The target was an ANTAR domain-containing protein from Streptomyces, and the sequence used may be just one domain of it.

Target sequence: MPTDGGSERIFELQEEVQQLKEAVVSHAVVDQAIGMIVALGRVAPDQGWAVLKDVSQHTNTKLRNVAEMILIWGRTGTMPEEIRAELEDALDRYGPTQIPGAPPER

The site was largely helical, with nonpolar side chains lying among charged ones. A 79-residue minibinder met it with two helices joined by a loop.

Starting binder: SSSERLERLLRKFERKVRDAIELKEEARAAMEEAEDDDDGDGREDLRRWFRIWRKFERALEEAEEALEELMRQAAREAA

Co-folded model of the target and the binder:
């Protein structure tokens, strides 16, 4: 027999599931931001991750929040100046010469 | 019995949620290792993280399936 708290327990577990689903959504935002960094910097996907990580660390901003700012920039053309400066710095480190097997730029 | 079936389904749902939470925590730890890695690229850490994350996604799907099964059984017993 379920205990008297069975309905309350189900509600608690559903809240946990909702938090887990939010984590999945947050990861999708990170993947999309990596894709934008790859396109902007002409870097490999794991270098796009490294760029995102560097910006997050240098600005003390959670990775997901940096990713969201990059996506907002894609829609609006605006980005906080601190984030833009760090993104440009990180892209200079990884540069277009890091894409394996890419054709030479002409 | 129906009461016993609801209790079994609730325990299954709880276990599936616990499994998903544990995998999410493992993925979080792997992400922190990848973020803290100063040795240059962290590719192995990133690959490990992706593998754990996919297991988490599967575990979350299983938890959702267990919830659906539980709710269907509860509706049948309430009818």
């Amino acid at each position: 027999m379920p205990t008297d708290g069975g309905s309350e327990r189900i509600f608690e577990l559903q809240e946990e599931v909702q938090q887990l689903k939010e984590a999945v959504v947050s990861h999708a935002v990170v993947d999309q931001a990596i894709g934008m960094i790859v396109a902007l910097g002409r870097v490999a996907p794991d270098q796009g991750w490294a760029v995102l990580k560097d910006v997050s660390q240098h600005t003390n901003t959670k990775l997901r929040n940096v990713a969201e700012m990059i996506l907002i920039w894609g829609r609006t053309g605006t980005m906080p100046e601190e984030i833009r400066a760090e993104l440009e710095d990180a892209l200079d480190r990884y540069g277009p010469t890091q894409i394996p097997g890419a054709p030479p730029e002409r | 019995s129906s009461s016993e079936r609801l209790e079994r389904l609730l325990r299954k749902f709880e276990r599936k949620v616990r499994d998903a939470i544990e995998l999410k925590e493992e993925a979080r730890a792997a992400m922190e290792e990848a973020e803290d890695d100063d040795d240059g690229d962290g590719r192995e850490d990133l690959r490990r993280w992706f593998r754990i994350w996919r297991k988490f996604e599967r575990a979350l799907e299983e938890a959702e399936e267990a919830l659906e099964e539980l709710m269907r059984q509860a509706a049948r017993e309430a009818a």

At the start, binder F13, V17, I21, K24, W53, F56 and L60 covered a nonpolar strip formed by target L13, V17, L20, A23 and V24. Beside it, binder E14 and E64 made salt bridges with target R9 and K21, while the loop end of the binder lay against target D46, W49 and K53. All structures and binding effects described here were computed, not measured.

## Mutant 1: E64I

For E64I, predicted binding to the target held steady. Isoleucine gave up the salt bridge with target K21 but still packed against it, suggesting that the charge pair was dispensable. The starting design remained the current lead.

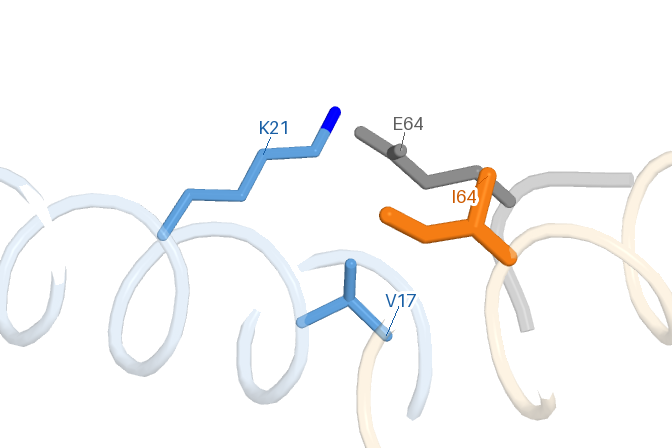
E64I beside target V17 and K21, with the old side chain gray, the new one orange and target residues blue. These views use one predicted model apiece and draw its polar contacts as dashes; the text counts only contacts that most of the models share.

## Mutant 2: F13I, D37E and F50Y

The modelled grip of this triple mutant neither tightened nor loosened. The smaller binder I13 kept target L13 but lost target V17, E37 preserved a backbone hydrogen bond to target K53, and Y50 found no lasting partner. Contacts gained elsewhere, including a salt bridge from binder E7 to target R9, brought no net benefit.

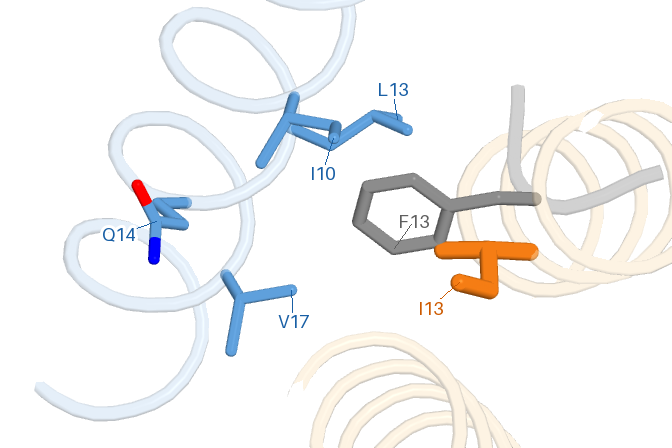
F13I with target I10, L13, Q14 and V17.

## Mutant 3: E7V

E7V was predicted to leave the complex as stable as before. Neither glutamate nor valine at this helix 1 position kept in contact with the target, which probably explains the indifference.

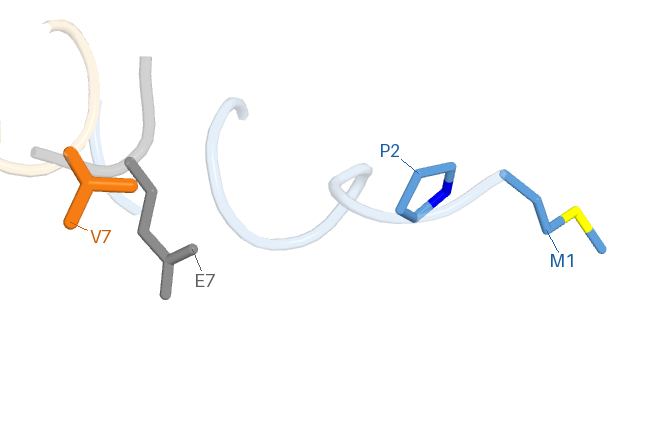
E7V with target M1 and P2.

## Mutant 4: I21T

With I21T, the computed hold on the target was unchanged. Isoleucine had rested on target L20, whereas the smaller, more polar threonine only grazed target E16 and L20. Binder V17 picked up target E16, perhaps in compensation.

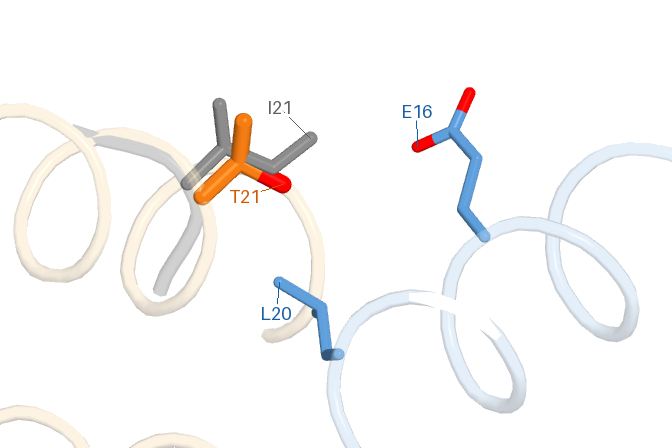
I21T with target E16 and L20.

## Mutant 5: E64W

For E64W, predicted binding was lower. Glutamate had paired with target K21, but the mutant could not be placed reliably on the target. Since isoleucine had removed the same charge harmlessly, the bulk of tryptophan was the likelier problem.

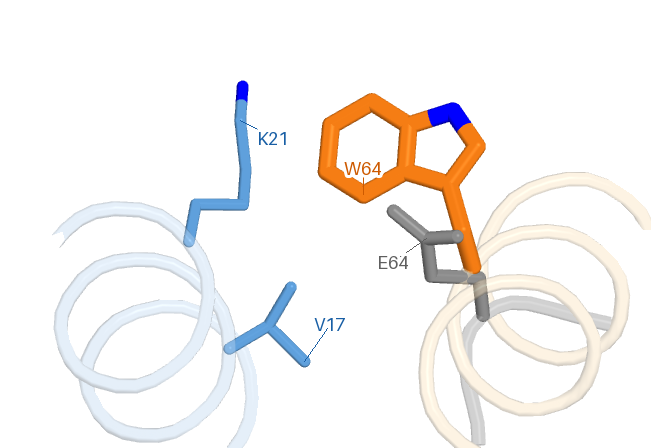
E64W with target V17 and K21.

## Mutant 6: D36E and L67F

The grip of the D36E and L67F mutant was expected to match that of the current lead. Binder position 36 had no regular partner in either form. At binder position 67, phenylalanine kept leucine's contact with target Q14 and also reached target I10, so a larger ring fitted there without evident advantage.

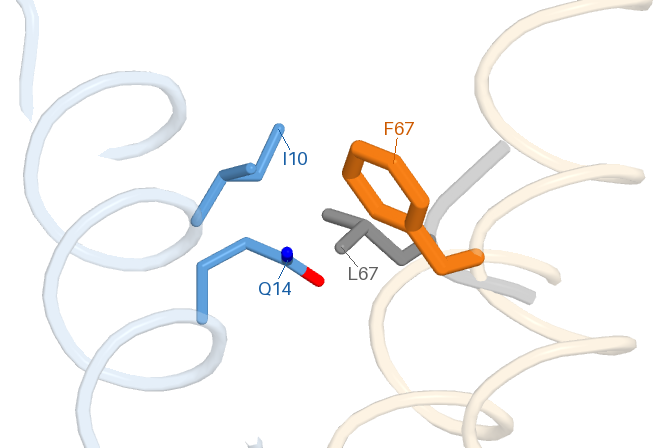
L67F with target I10 and Q14.

## Mutant 7: E7Y, W53S and L60W

Together, E7Y, W53S and L60W destabilized the modelled complex, and no dependable binding arrangement emerged. Binder W53 had covered target A23, V24 and H27, and binder L60 had sat on target L20 and K21. Serine may have left a gap, or the new tryptophan may have crowded the strip, but the three effects could not be separated.

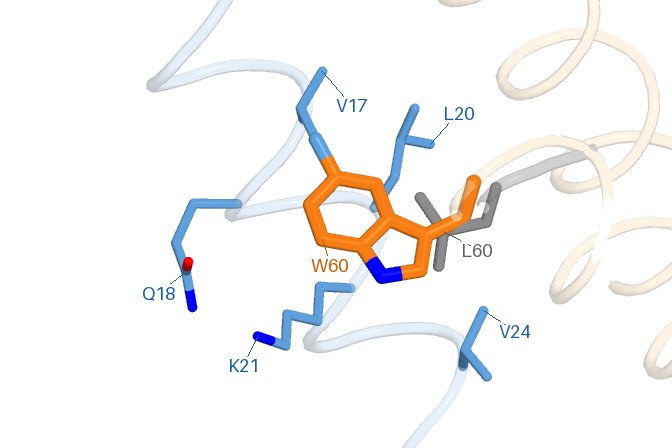
L60W with target V17, Q18, L20, K21 and V24.

## Mutant 8: L10F, E35D and L60E

With L10F, E35D and L60E, the predicted hold loosened, and the binder's position became uncertain. Binder L10 and E35 had only brushed the target, while L60 had packed against target L20 and K21. Burying a charge beside a leucine is usually costly, making L60E a plausible but unproven cause.

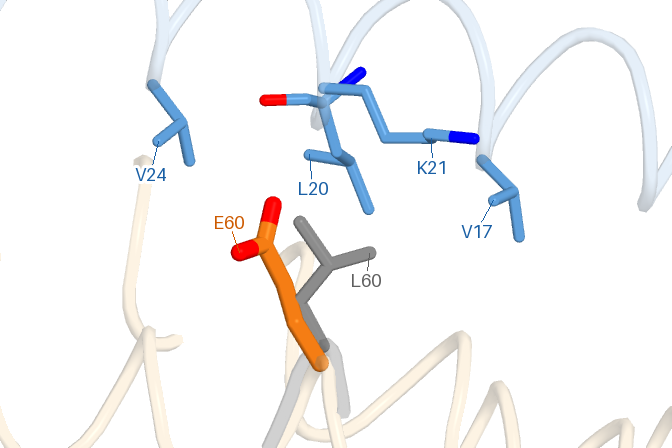
L60E, with the mutant overlaid on the earlier design's pose, near target V17, L20, K21 and V24.

## Mutant 9: F50H

For F50H, predicted binding was higher. Phenylalanine in helix 2 had scarcely reached target D31, whereas histidine formed a hydrogen bond with it. An imidazole ring can donate such a bond to a carboxylate and a phenyl ring cannot, which may explain the gain. The tyrosine in mutant 2 had made no such bond, so geometry probably mattered too. Binder A34 also settled against target W49, and this mutant became the current lead.

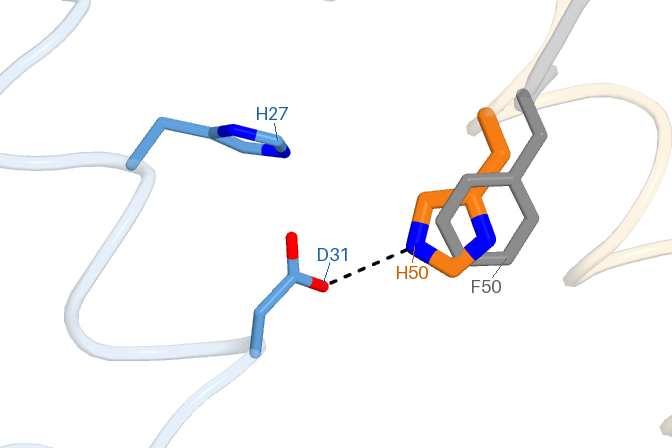
F50H with target H27 and D31.

## Mutant 10: K24Y and A34M

The computed grip of the K24Y and A34M mutant was neither firmer nor weaker. Tyrosine lay on target L20 and A23 as lysine had. Methionine kept alanine's contact with target W49, although backbone hydrogen bonds from binder positions 34 and 35 to target K53 and Q57 disappeared.

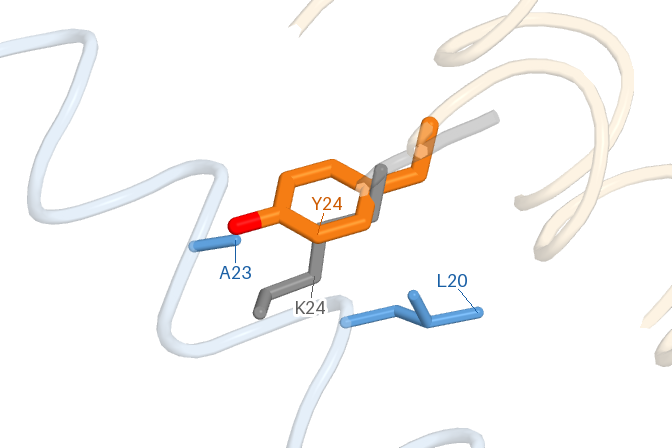
K24Y with target L20 and A23.

## Mutant 11: K24H

K24H left the predicted stability of the complex unchanged. Histidine, like lysine and tyrosine, packed against target L20 and A23. This patch seemed to accept varied side chains without needing a positive charge.

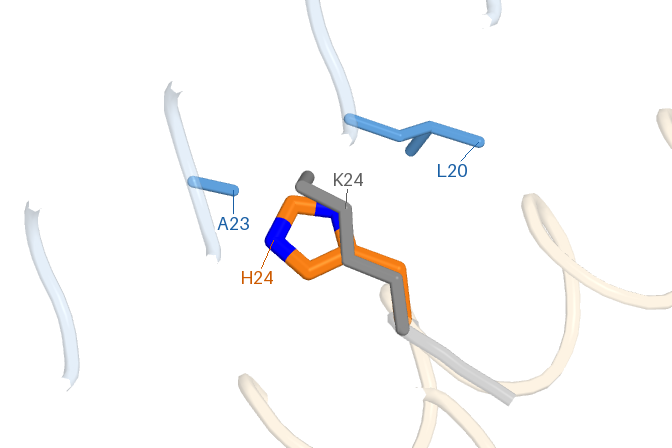
K24H with target L20 and A23.

## Mutant 12: E14D

With E14D, the modelled hold stayed about the same. Although one carbon shorter, aspartate retained both the salt bridge with target R9 and the contact with target L13, so either acid appeared to serve.

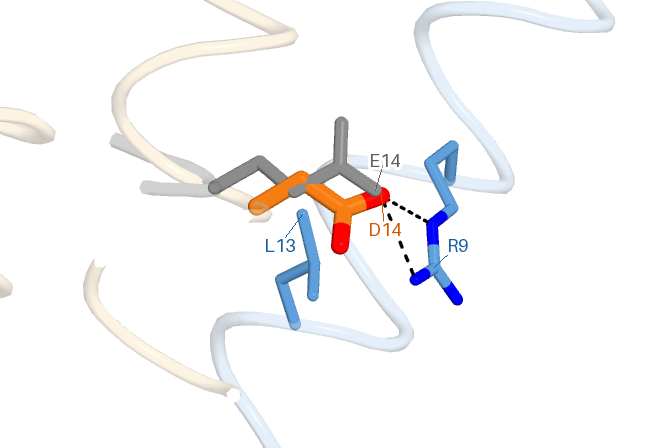
E14D with target R9 and L13.

## Mutant 13: I21M

For I21M, computed binding was steady. In the current lead, binder I21 touched target E16 and L20, and methionine did likewise. Trading a branched nonpolar side chain for a flexible one added no partner, and F50H remained the only substitution carried forward.

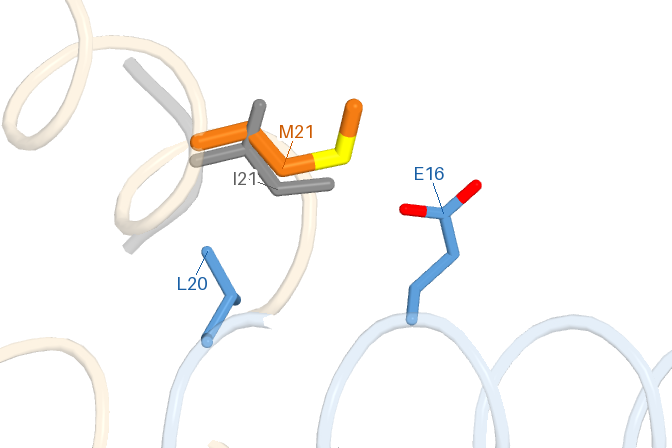
I21M with target E16 and L20.

## Mutant 14: L46Y and W49F

The predicted grip of the L46Y and W49F mutant tightened greatly. Binder L46 had packed against target W49. Tyrosine kept that contact, added target I34 and hydrogen-bonded to target D31, its ring and hydroxyl apparently suiting a surface that was part nonpolar and part acidic. At the binder's own position 49, phenylalanine lay against target H27 as tryptophan had.

Nearby, binder G40 gained a backbone hydrogen bond to target K53, and binder E35 shifted from target L63 to target W49. Neither substitution was tried alone, so the gain belonged to the pair, and both entered the current lead.

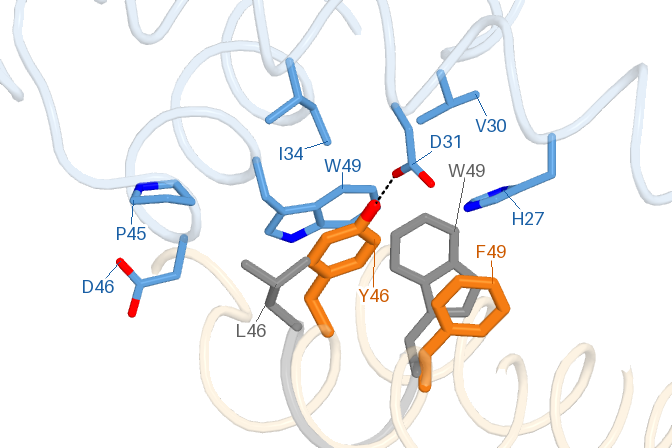
L46Y and W49F with target H27, V30, D31, I34, P45, D46 and W49.

## Mutant 15: E14D, K24H and G42F

Combining E14D, K24H and G42F was predicted to stabilize the complex. Binder D14 and H24 kept their predecessors' contacts. Glycine 42, early in the binder's second helix, had only skimmed target W49 and K53, but phenylalanine spread across target D46, Q47, W49, A50 and Y94. Binder D38 gained a hydrogen bond to target Q57 and binder Y46 reached target P45, while binder G40 and D41 lost backbone hydrogen bonds.

E14D and K24H had each been neutral in an earlier lead, which hints that the new ring usefully filled vacant space, although G42F was never tested alone. All three passed into the current lead.

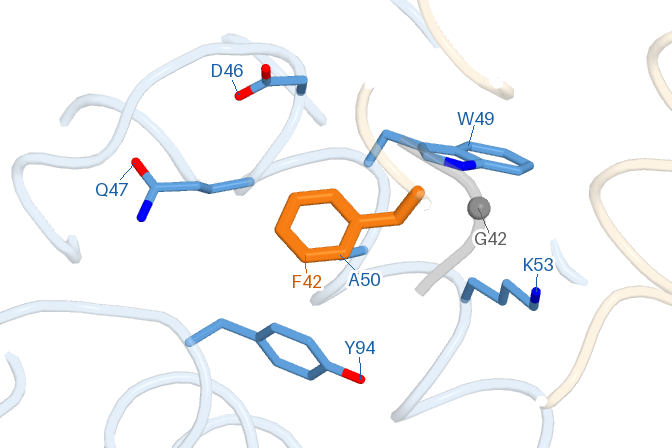
G42F with target D46, Q47, W49, A50, K53 and Y94.

## Mutant 16: Y46L and L67D

With Y46L and L67D, the modelled hold loosened. Binder Y46 had packed against target P45, D46 and W49, of which leucine kept only W49. Binder D67 stayed against target Q14 and added a hydrogen bond to it. Elsewhere, binder D38 lost target Q57 and binder F42 lost target D46. This mutant alone could not show which substitution was responsible.

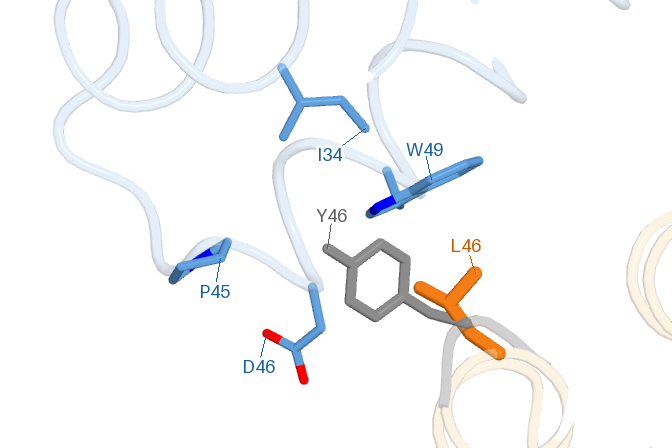
Y46L with target I34, P45, D46 and W49.

## Mutant 17: L67D

For L67D alone, predicted binding was steady, and the current lead was retained. Aspartate again kept leucine's contact with target Q14 and hydrogen-bonded to it. By inference, the preceding loss depended on Y46L, supporting the value of tyrosine at binder position 46. Testing one member of a pair in this way helps to interpret the other.

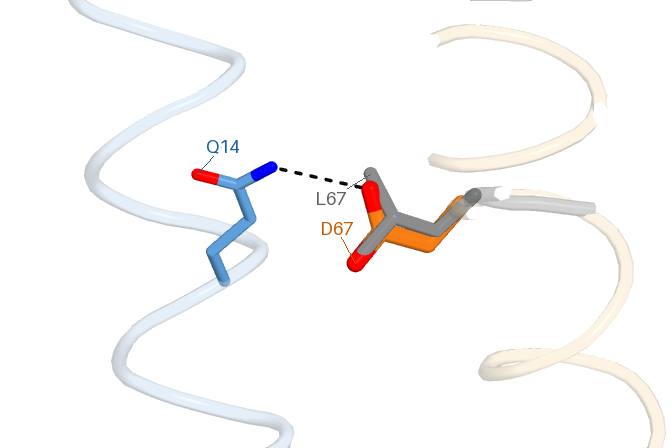
L67D with target Q14.

## Mutant 18: A34V and D37S

The computed grip of the A34V and D37S mutant loosened sharply. Valine still touched target W49 but lacked alanine's backbone hydrogen bond to target K53, while serine preserved the loop's backbone bond to that lysine. Binder E35, D38 and F42 lost target L63, Q57 and Q47, respectively.

Mutant 10 had lost the same bond at position 34 without penalty, so that loss hardly explains the result. Valine's branching, the removal of aspartate, or both may have reshaped the turn between the helices.

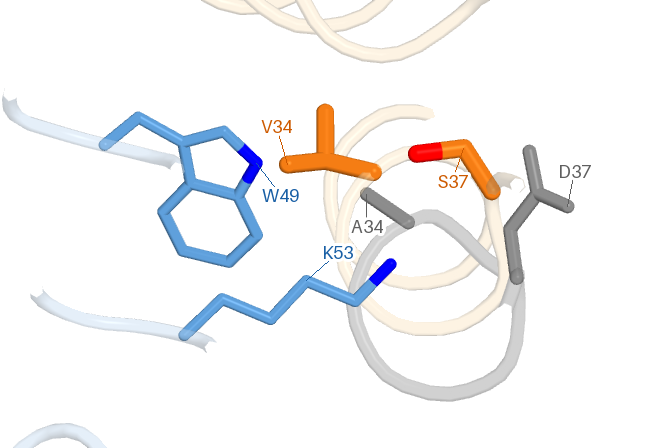
A34V and D37S with target W49 and K53.

## Mutant 19: E35L and F49Y

E35L with F49Y strongly destabilized the predicted complex. Leucine stayed against target L63 but lost the backbone hydrogen bond to target Q57, and tyrosine failed to keep phenylalanine's contact with target H27. Binder D38 also let go of target Q57, and binder F42 of target D46 and Q47. The disturbance seemed to spread around the loop, but could not be assigned to either substitution.

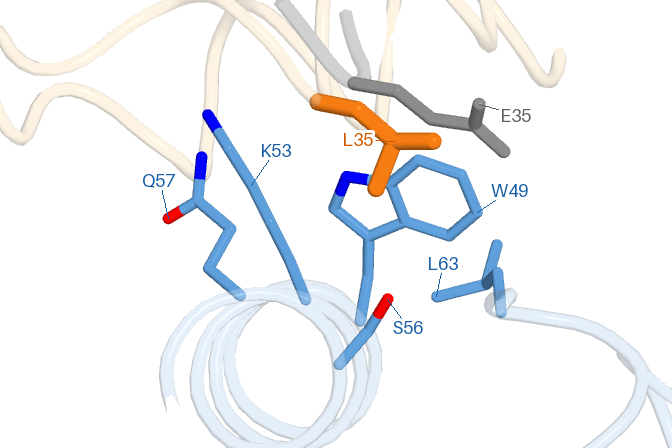
E35L with target W49, K53, S56, Q57 and L63.

## The final design

The best design was mutant 15, which carried E14D, K24H, G42F, L46Y, W49F and F50H. It was predicted to bind far better than the starting binder, and its interface was modelled with confidence.

Final binder: SSSERLERLLRKFDRKVRDAIELHEEARAAMEEAEDDDDGDFREDYRRFHRIWRKFERALEEAEEALEELMRQAAREAA

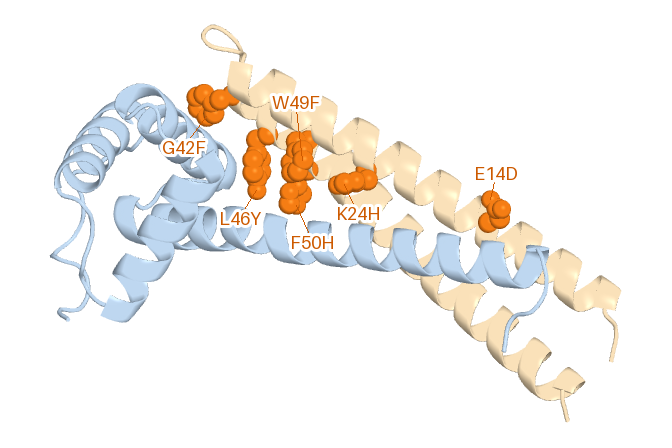
The final complex, with the target pale blue, the binder pale orange and side chains that differ from the start as orange spheres.

## What this target wants from a binder

The predictions favored keeping nonpolar cover over the target strip from L13 to V24, supplied by binder F13, V17, W53, F56 and L60. Along its edges there was more freedom. Either acid at binder position 14 paired with target R9, and binder positions 21, 24 and 67 accepted quite different side chains.

Every predicted gain involved the early part of helix 2. The favored combination had phenylalanine at binder position 42 against target W49, A50 and Y94, tyrosine at 46 against target P45, D46 and W49, phenylalanine at 49 against target H27, and histidine at 50. Binder H50 and Y46 each hydrogen-bonded to target D31 when introduced, but neither bond was a steady feature of the final model.

The predictions also favored preserving binder A34, E35, D37 and D38, which held target K53 and Q57 through hydrogen bonds, mostly involving backbone. They argued against tryptophan at binder position 64, a return to leucine at 46, and the combinations that replaced W53 or L60. The largest predicted losses came from A34V with D37S and from E35L with F49Y, both of which disturbed contacts around the loop.